The target is mitochondrial glutaredoxin-2 from Mollusca.

Target sequence: MRSKLKLVAKKVVIYSKPGCPYCTMAKGIFTKFYLGKGDLDDEDYEVIELTKLPNGSQVQAELAKMTHARTVPRVFINGKCVGGGSETEQLHKTKQLGQMLKSK

Starting nanobody, numbered sequentially along the chain: EVQLVESGGGLVQPGGSLTLSCAASGFTFSDYPMAWYRQAPGKKRELVAGISIFGNTDYMDSVKGRFTISRDNAKNSVYLQMNSLRAEDTAVYYCATTLYYEGLYSNVWGQGTLVTVSS

Structure prediction before any mutation:
């Protein structure tokens, strides 16, 4: 059965919780190396802090269905989940992250 | 046509092992995380194990140390090695992914394969 979900609207979306070290790491990679440096504009980058949402548990349940993992962070680039902090770091270290930000 | 086809289920004694396989077709397999879910009679379908595009894994607590999810991108396949099986592992096991195309997400499931753990 196919279902259609519209949870991700920008080029980069990170679902995060405060106090999560991998969440901090994933956000830090974008802010230090990409945001505002010609690779990623502010309007194309969004962090959604699940604990600030009134429906945060519902959003987290939908994320688990979309990404097949219950953990934070959940990092989406061009609408596809690349994983969490470790996957974001791997993409950065292998220079793939910048190429993904240039693609549509 | 997008398809996920599970195989490898069967009847096994407690403490035994099974390997489930899932053959995928109709999409670029290496671009998507894959998962195994299970559903026992009268219960909600639950995520057993997931594997990212880079091979990082996540497991439900009750299967950690006993089950191993893996993928082979060359064969468009995902596997679940189940060891030390218990009666409570009895369920229909489903291979799954969620596809993304032009702003739309589509959940894809196989038809399932039955695993029965019984003396």
């Amino acid at each position: 059965m196919r279902s259609k979900l519209k949870l991700v609207a920008k080029k980069v979306v990170i679902y995060s919780k405060p106090g999560c070290p991998y969440c901090t790491m994933a956000k830090g990679i974008f802010t230090k190396f990409y945001l505002g440096k010609g690779d990623l504009d502010d309007e194309d980058y969004e962090v959604i802090e699940l604990t600030k949402l009134p429906n945060g548990s519902q959003v987290q349940a939908e994320l688990a269905k979309m990404t097949h993992a219950r953990t934070v962070p959940r990092v989406f680039i061009n609408g596809k989940c690349v994983g969490g902090g470790s996957e974001t770091e791997q993409l950065h270290k292998t220079k793939q992250l910048g190429q993904m930000l240039k693609s549509k | 046509e997008v398809q996920l086809v599970e195989s490898g289920g069967g009847l096994v004694q407690p403490g035994g092992s099974l390997t489930l396989s899932c053959a995928a077709s109709g999409f670029t397999f290496s671009d998507y995380p894959m998962a195994w879910y299970r559903q026992a009679p009268g219960k909600k379908r639950e995520l057993v194990a997931g594997i990212s595009i880079f091979g990082n894994t996540d497991y439900m607590d009750s299967v950690k140390g006993r089950f191993t999810i893996s993928r082979d991108n060359a064969k468009n396949s995902v596997y679940l090695q189940m060891n030390s099986l218990r009666a409570e592992d009895t369920a229909v096991y489903y291979c799954a992914t969620t596809l993304y195309y032009e702003g739309l997400y589509s959940n894809v499931w196989g038809q399932g394969t039955l695993v029965t753990v019984s003396s």

All structures and binding outcomes here are computed predictions, not measurements.

## Step 1

Q: The starting nanobody is the first reference, the design to beat. What does Tyr100→Asn/Tyr105→Gln in CDR3 do?

A: It is predicted to weaken binding greatly, so the reference stays. Tyr100 rests against the target's Gly79 and Lys80, while Tyr105 contacts target Leu5, Val8, Met66 and Gly79 and hydrogen-bonds to the Gly79 backbone. With two smaller, polar amides, the model finds no reliable binding pose. Lost nonpolar surface is a likely cause, though neither edit can be blamed alone.

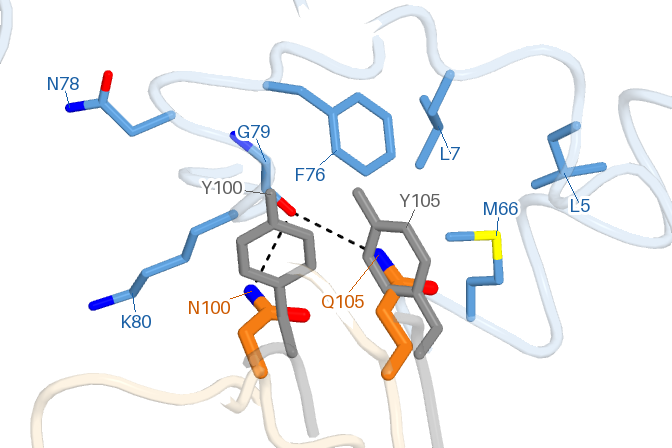
Tyr100→Asn/Tyr105→Gln, with old side chains in gray, new ones in orange and target residues, including Met66, Gly79 and Lys80, in blue. These views use one predicted model apiece and draw its polar contacts as dashes; only those that persist from model to model count as bonds in the text.

## Step 2

Q: How does Tyr100→Val/Tyr105→Met fare at the same positions?

A: Predicted binding is much weaker, and the pair is dropped. The nanobody can no longer be placed with confidence. Both replacements are nonpolar, which suggests that the target patch around Met66 and Gly79 also needs a particular shape or a hydrogen bond.

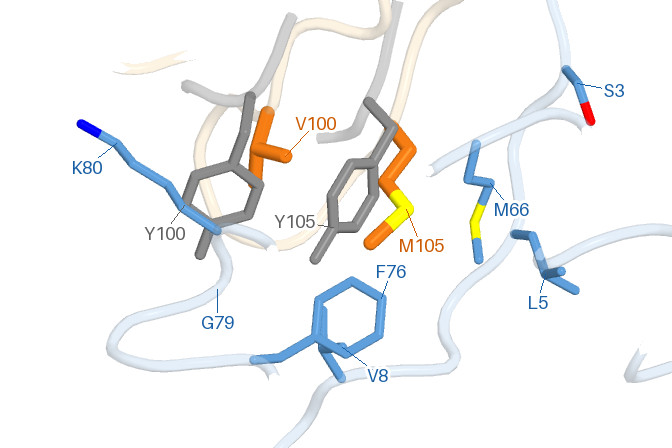
Tyr100→Val/Tyr105→Met beside target Leu5, Val8, Met66, Gly79 and Lys80.

## Step 3

Q: What follows from Pro33→Ala/Phe54→Leu, in CDR1 and CDR2?

A: This design is predicted to bind more tightly and becomes the reference. Ala33, like the proline, only grazes the target's Thr67 and His68. Leu54 keeps the phenylalanine's contacts with target Glu87 and Leu91 and adds Gln90 on the same helix. Binder Ile53 now meets target Val82, while binder Tyr105 stops pressing against target Gly79 but keeps its hydrogen bond. A smaller side chain at 54 may seat CDR2 better, but either edit could be responsible.

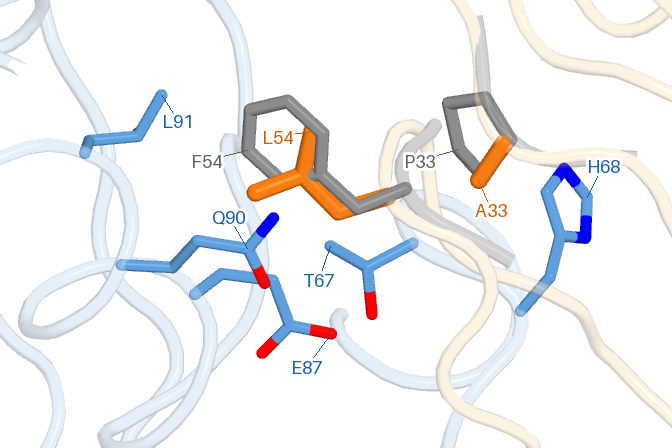
Pro33→Ala/Phe54→Leu with target Thr67, His68, Glu87, Gln90 and Leu91.

## Step 4

Q: What is the effect of Tyr105→Asp on its own?

A: The variant is far less likely to bind, by the model, and is set aside. In the reference, Tyr105 lies against target Leu7 and Met66 and hydrogen-bonds to the backbones of Ser3 and Gly79. Asp105 makes no lasting contact, plausibly because a short, charged group suits this nonpolar patch poorly. The pose shifts, and binder Ile53, Leu54 and Thr98 lose target Val82, Leu91 and Met66, respectively. New contacts from binder Tyr32, Tyr37 and Tyr101 do not compensate.

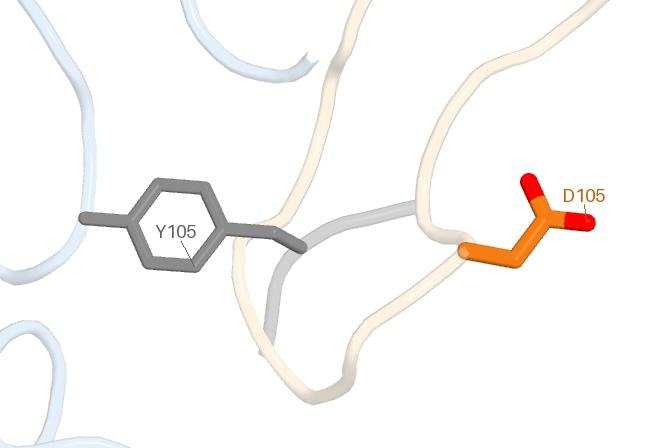
Tyr105→Asp, with the old binder laid onto the new pose and no target residue near enough to draw.

## Step 5

Q: How does Asp31→Gln in CDR1 compare with the reference?

A: It is predicted to bind more weakly, so Asp31 stays. The aspartate forms a salt bridge with the target's Lys80, whereas neutral Gln31 holds that lysine only through a backbone hydrogen bond. Binder Thr98 gains packing against target His68, but the contacts of binder Ile53 with target Val82 and binder Leu54 with target Leu91 disappear. The lost charge pair is the simplest explanation.

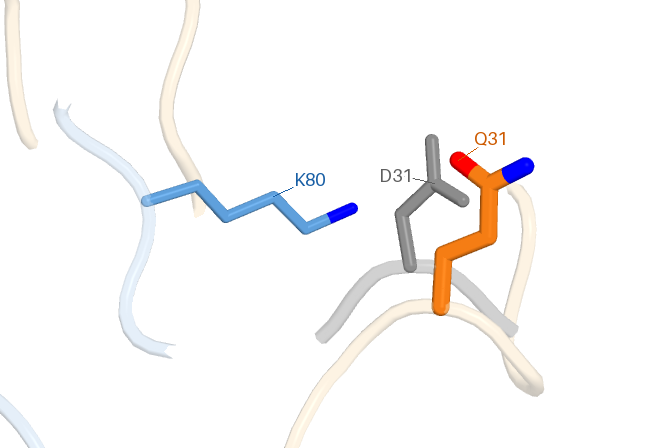
Asp31→Gln next to target Lys80.

## Step 6

Q: What happens with Ala33→Phe, also in CDR1?

A: Predicted binding is far weaker, and alanine is retained. Ala33 sits just at the edge of target Thr67 and His68, and with phenylalanine there no convincing complex emerges. The ring probably needs more room than this part of the interface offers.

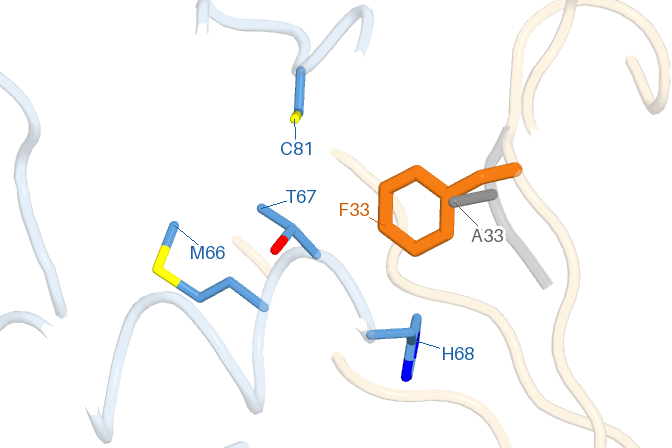
Ala33→Phe with target Met66, Thr67, His68 and Cys81.

## Step 7

Q: What does Asn107→Asp in CDR3 do?

A: The edit is predicted to strengthen binding and joins the reference. Asn107 only brushes the target's Arg2 and Lys65, while Asp107 rests against target Met1, and binder Tyr105 regains its packing against target Gly79. A negative charge may suit these basic surroundings, although no salt bridge appears.

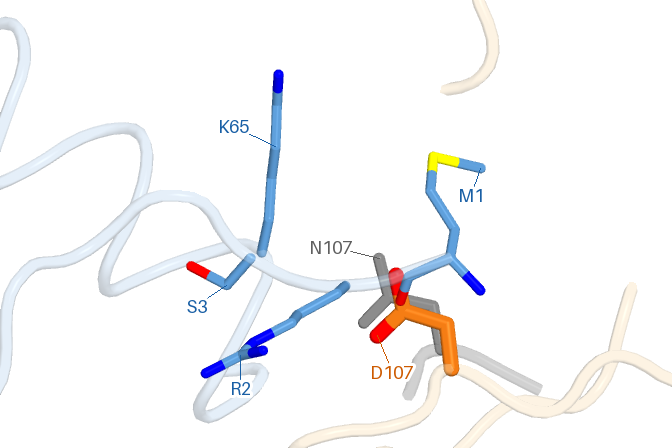
Asn107→Asp near target Met1, Arg2, Ser3 and Lys65.

## Step 8

Q: How does the design respond to Leu99→Tyr in CDR3?

A: By the model, it is less likely to bind, so Leu99 remains. Neither side chain touches the target consistently, and the contacts do not explain the result.

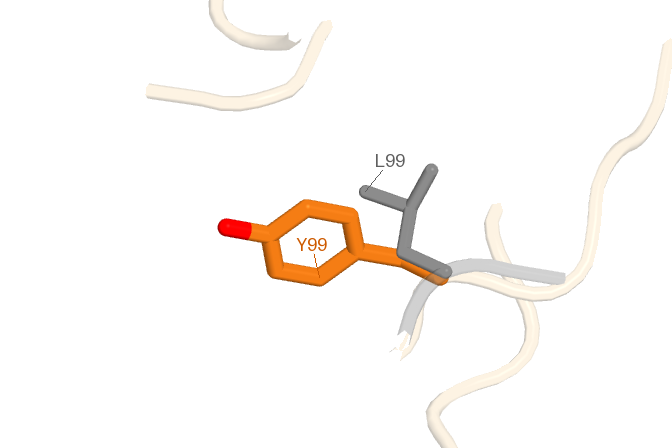
Leu99→Tyr, with no target residue close enough to show.

## Step 9

Q: What comes of Tyr32→Phe/Tyr100→Trp, in CDR1 and CDR3?

A: The pair is predicted to weaken binding sharply and is not kept. Tyr32 lightly touches the target's Lys80, and Tyr100 lies against target Gly79 and Lys80. The variant has no dependable pose, even though both positions stay aromatic. The missing hydroxyl at 32, the larger ring at 100 or both could be responsible.

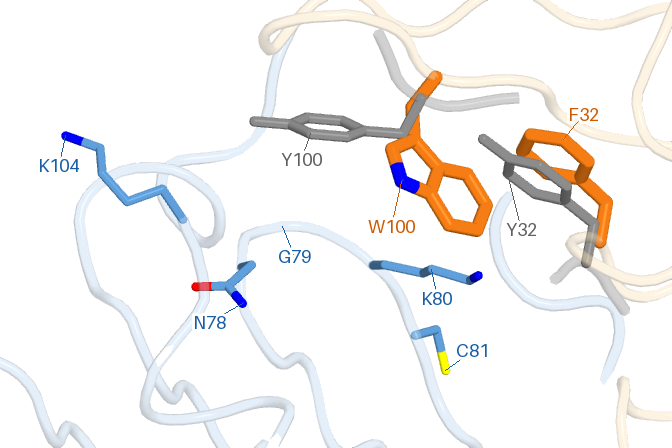
Tyr32→Phe/Tyr100→Trp around target Asn78, Gly79, Lys80 and Cys81.

## Step 10

Q: What comes of Asn56→Gly/Tyr100→Leu, in CDR2 and CDR3?

A: Predicted binding is stronger, and both edits enter the reference. Asn56 contacts and hydrogen-bonds to the target's Glu87, which Gly56 hardly reaches. Leu100 keeps the tyrosine's contacts with target Gly79 and Lys80 and adds Val8. Binder Tyr105 also gains target Val8, while binder Asp107 leaves target Met1. A snugger nonpolar cluster around that valine may outweigh the lost hydrogen bond, but neither edit is tested alone.

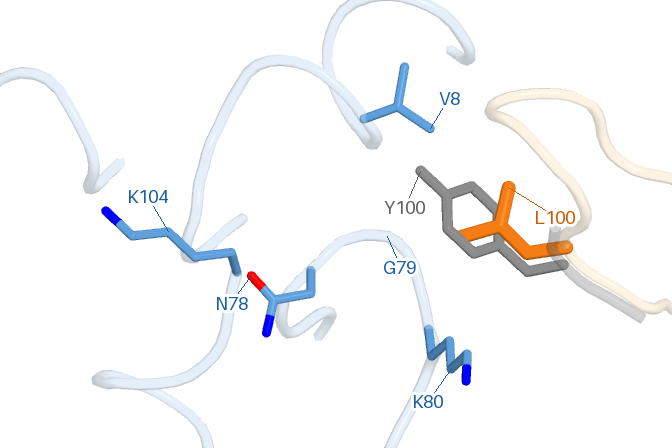
Tyr100→Leu with target Val8, Asn78, Gly79 and Lys80.

## Step 11

Q: What is the effect of Ser30→Gly in CDR1?

A: Predicted binding is about the same, and the reference keeps its serine. Neither residue makes steady contact with the target, so removing the side chain seems to cost the interface little.

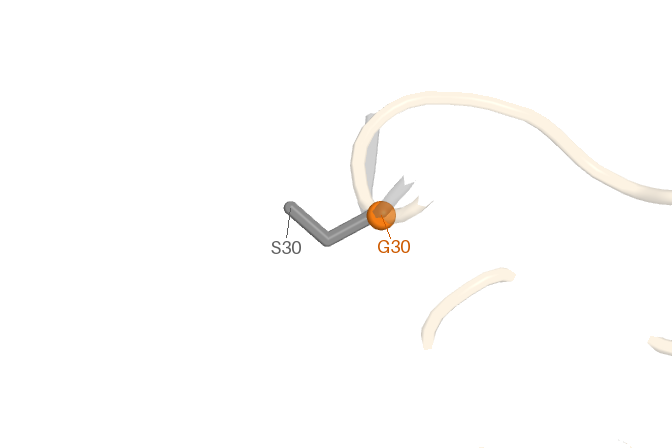
Ser30→Gly, with no target residue within drawing range.

## Step 12

Q: How does Tyr32→Leu in the same loop fare?

A: This variant is predicted to bind much more weakly and is discarded. In the current reference, Tyr32 leans against target Lys80, and with leucine the model cannot settle on a pose. The flat ring may support the lysine's long side chain in a way a branched one cannot. The hydroxyl could matter too, since step 9 also removes it.

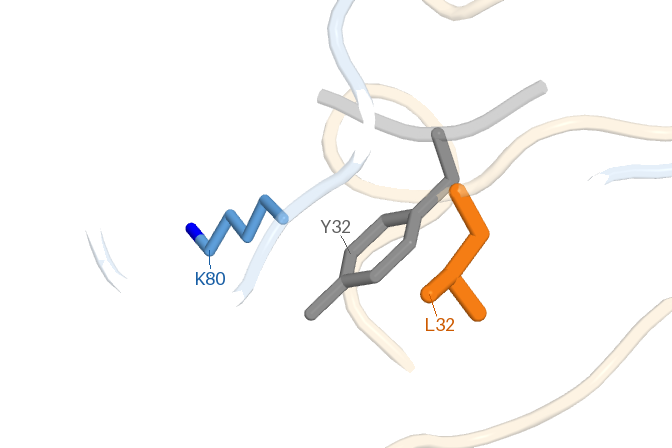
Tyr32→Leu beside target Lys80.

## Step 13

Q: What happens when Ala33→Pro/Leu54→Phe restores two starting residues?

A: Predicted binding becomes far weaker, so Ala33 and Leu54 stay. Pro33 presses more closely on target Thr67 and His68 than alanine does, and Phe54 keeps target Glu87 and Leu91 but loses Gln90. The direction agrees with step 3. Crowding at 33 or a poorer fit to the helix at 54 could explain it, but the edits again come together.

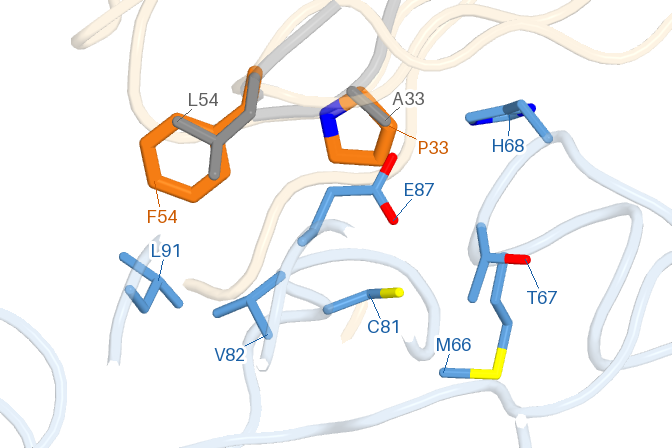
Ala33→Pro/Leu54→Phe with target Thr67, His68, Val82, Glu87 and Leu91.

## Step 14

Q: What does Leu100→Thr/Tyr105→Gln do to the reference?

A: The model makes this design much less likely to bind, and it is dropped. Together, Leu100 and Tyr105 cover target Lys4, Leu7, Val8, Met66, Gly79 and Lys80. Their smaller, more polar replacements yield no trustworthy pose, probably because they cannot fill that surface. Given step 4, losing Tyr105 might be enough by itself.

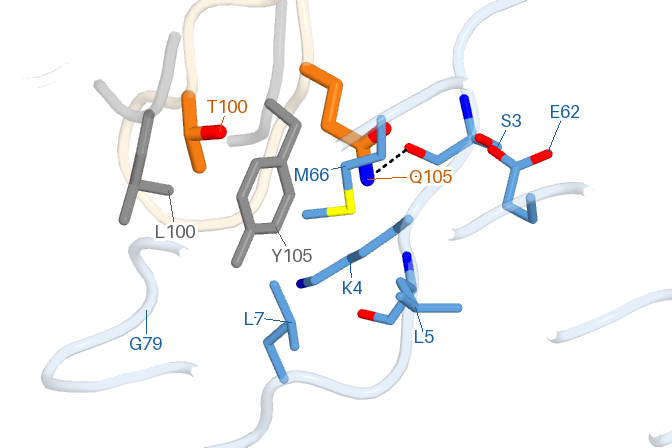
Leu100→Thr/Tyr105→Gln near target Lys4, Leu7, Met66 and Gly79.

## Step 15

Q: How does Ser52→Arg/Thr97→Ile, in CDR2 and CDR3, turn out?

A: It is predicted to weaken binding greatly, leaving the reference unchanged. Ser52 nestles against the target's Glu87 and hydrogen-bonds to it, while Thr97 only skims target His68. The variant cannot be positioned reliably. Arginine could in principle pair with the glutamate but may be too long for the space, and the isoleucine's share is unknown.

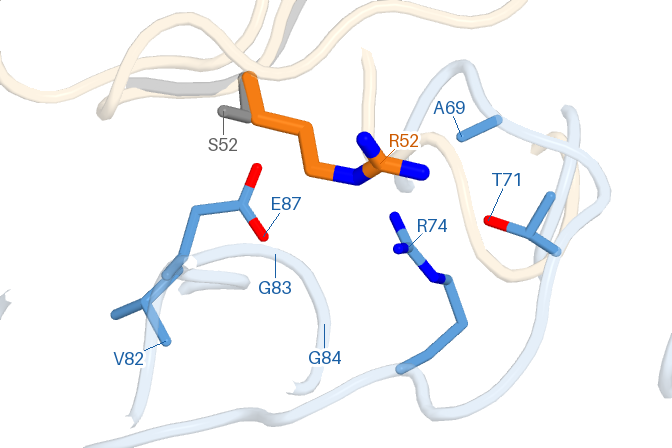
Ser52→Arg, with the variant laid onto the earlier design's pose, near target Arg74, Val82, Gly83, Gly84 and Glu87.

## Step 16

Q: What about Ser52→Lys as a single edit?

A: The nanobody is predicted to bind far more weakly, so Ser52 is kept. The serine's hydrogen bond to target Glu87 gives way to no credible pose at all. This time position 52 alone accounts for the result. A long, positive side chain probably crowds the site, and the nearby target Arg74 may repel it.

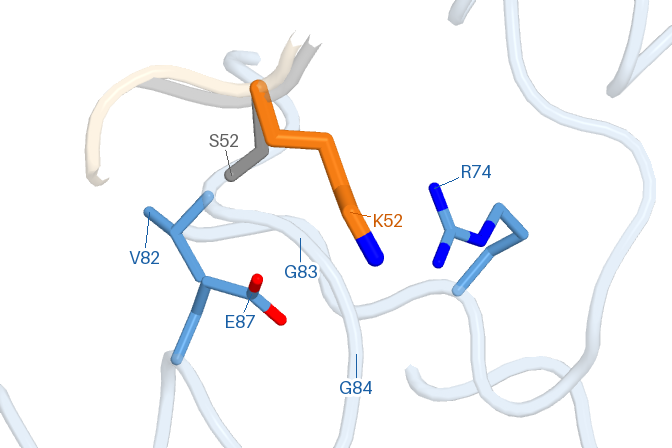
Ser52→Lys among target Arg74, Val82, Gly83, Gly84 and Glu87.

## Step 17

Q: What follows from Asp31→Tyr/Thr97→His, in CDR1 and CDR3?

A: Binding is much less likely, by the model, and neither edit is adopted. Tyrosine removes the charge that pairs with target Lys80, and histidine adds bulk where Thr97 just reaches target His68. No well-defined complex results. Step 5 suggests that the lost salt bridge contributes, though the two effects cannot be separated.

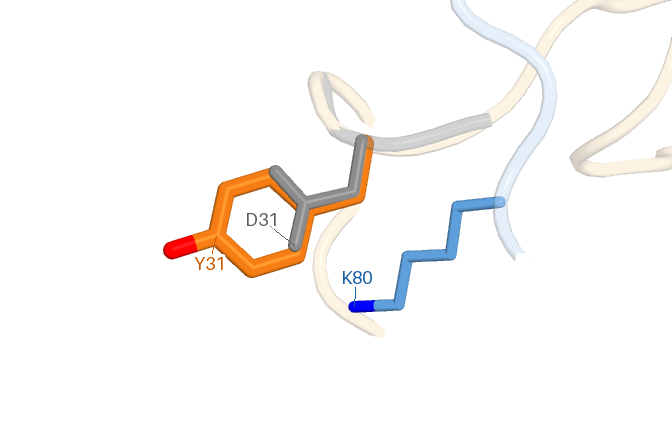
Asp31→Tyr beside target Lys80, with the variant laid onto the earlier design's pose.

## Step 18

Q: How does Asp58→Asn in CDR2 compare?

A: Predicted binding is essentially unchanged, and Asp58 stays. The aspartate contacts target Ala69 and holds Arg70 through both a salt bridge and a hydrogen bond to its backbone. Asn58 keeps target Ala69 and instead hydrogen-bonds to the backbone of target His68. Either the new bond offsets the loss, or this salt bridge adds little.

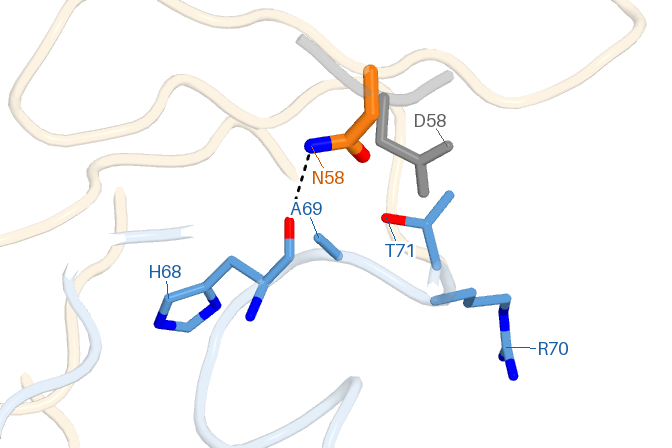
Asp58→Asn along target His68, Ala69, Arg70 and Thr71.

## Step 19

Q: What is the effect of Tyr105→Val in CDR3?

A: Predicted binding is far weaker, and the tyrosine remains. Tyr105 spans target Lys4, Leu7, Val8, Met66 and Gly79 and hydrogen-bonds to the Gly79 backbone. Valine leaves the model without a secure pose. Although nonpolar, it is probably too short to bridge these residues, and it has no hydroxyl to offer.

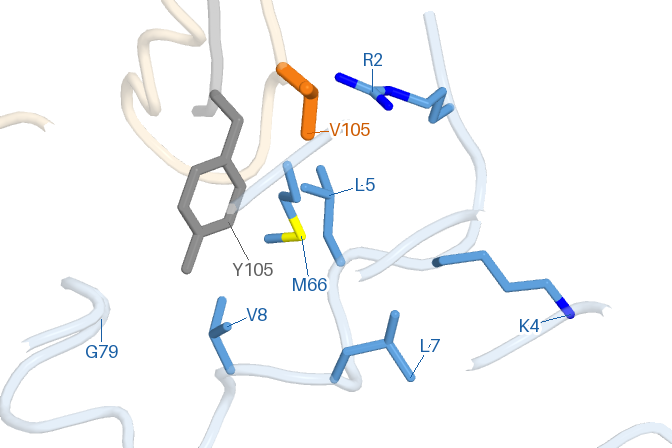
Tyr105→Val with target Lys4, Leu7, Val8, Met66 and Gly79.

## What the predictions favor

The best design overall is the reference from step 10, carrying Pro33→Ala/Phe54→Leu/Asn56→Gly/Tyr100→Leu/Asn107→Asp. It is predicted to bind much more tightly than the starting nanobody, with a confidently modelled interface.

Final sequence: EVQLVESGGGLVQPGGSLTLSCAASGFTFSDYAMAWYRQAPGKKRELVAGISILGGTDYMDSVKGRFTISRDNAKNSVYLQMNSLRAEDTAVYYCATTLLYEGLYSDVWGQGTLVTVSS

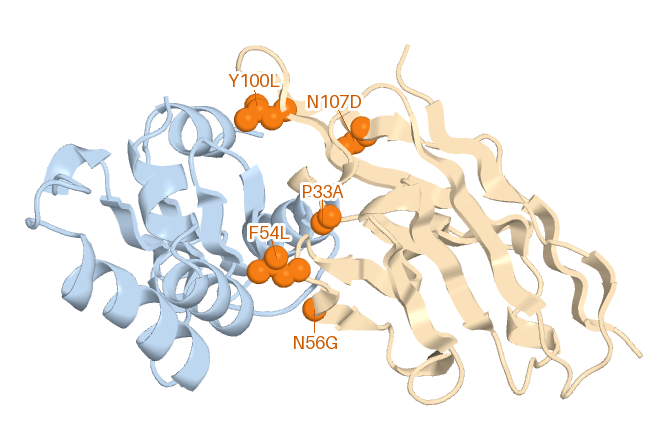
The whole final complex, with the target pale blue, the binder pale orange and the side chains that differ from the start as orange spheres.

The predictions favor a tyrosine at binder position 105, covering the target's Leu7, Val8 and Met66 and hydrogen-bonding to its Gly79 backbone. Around target Lys80, they favor the binder's acidic Asp31 and aromatic Tyr32. At target Glu87, they favor the binder's small, hydrogen-bonding Ser52.

Leucines at binder positions 54 and 100 appear to suit the surfaces near target Leu91 and Val8, although they are favored only in pairs with Ala33 and Gly56, respectively. Binder Asp107 helps when introduced but has no firm contact in the final complex, and position 58 accepts aspartate or asparagine. Binder Ala35, Tyr37, Leu47 and Thr98 surround target His68, but no edit tests them.

The predictions disfavor shrinking Tyr105, neutralizing Asp31, replacing Tyr32 with leucine, and placing a bulky ring at 33, a tyrosine at 99 or a long basic side chain at 52.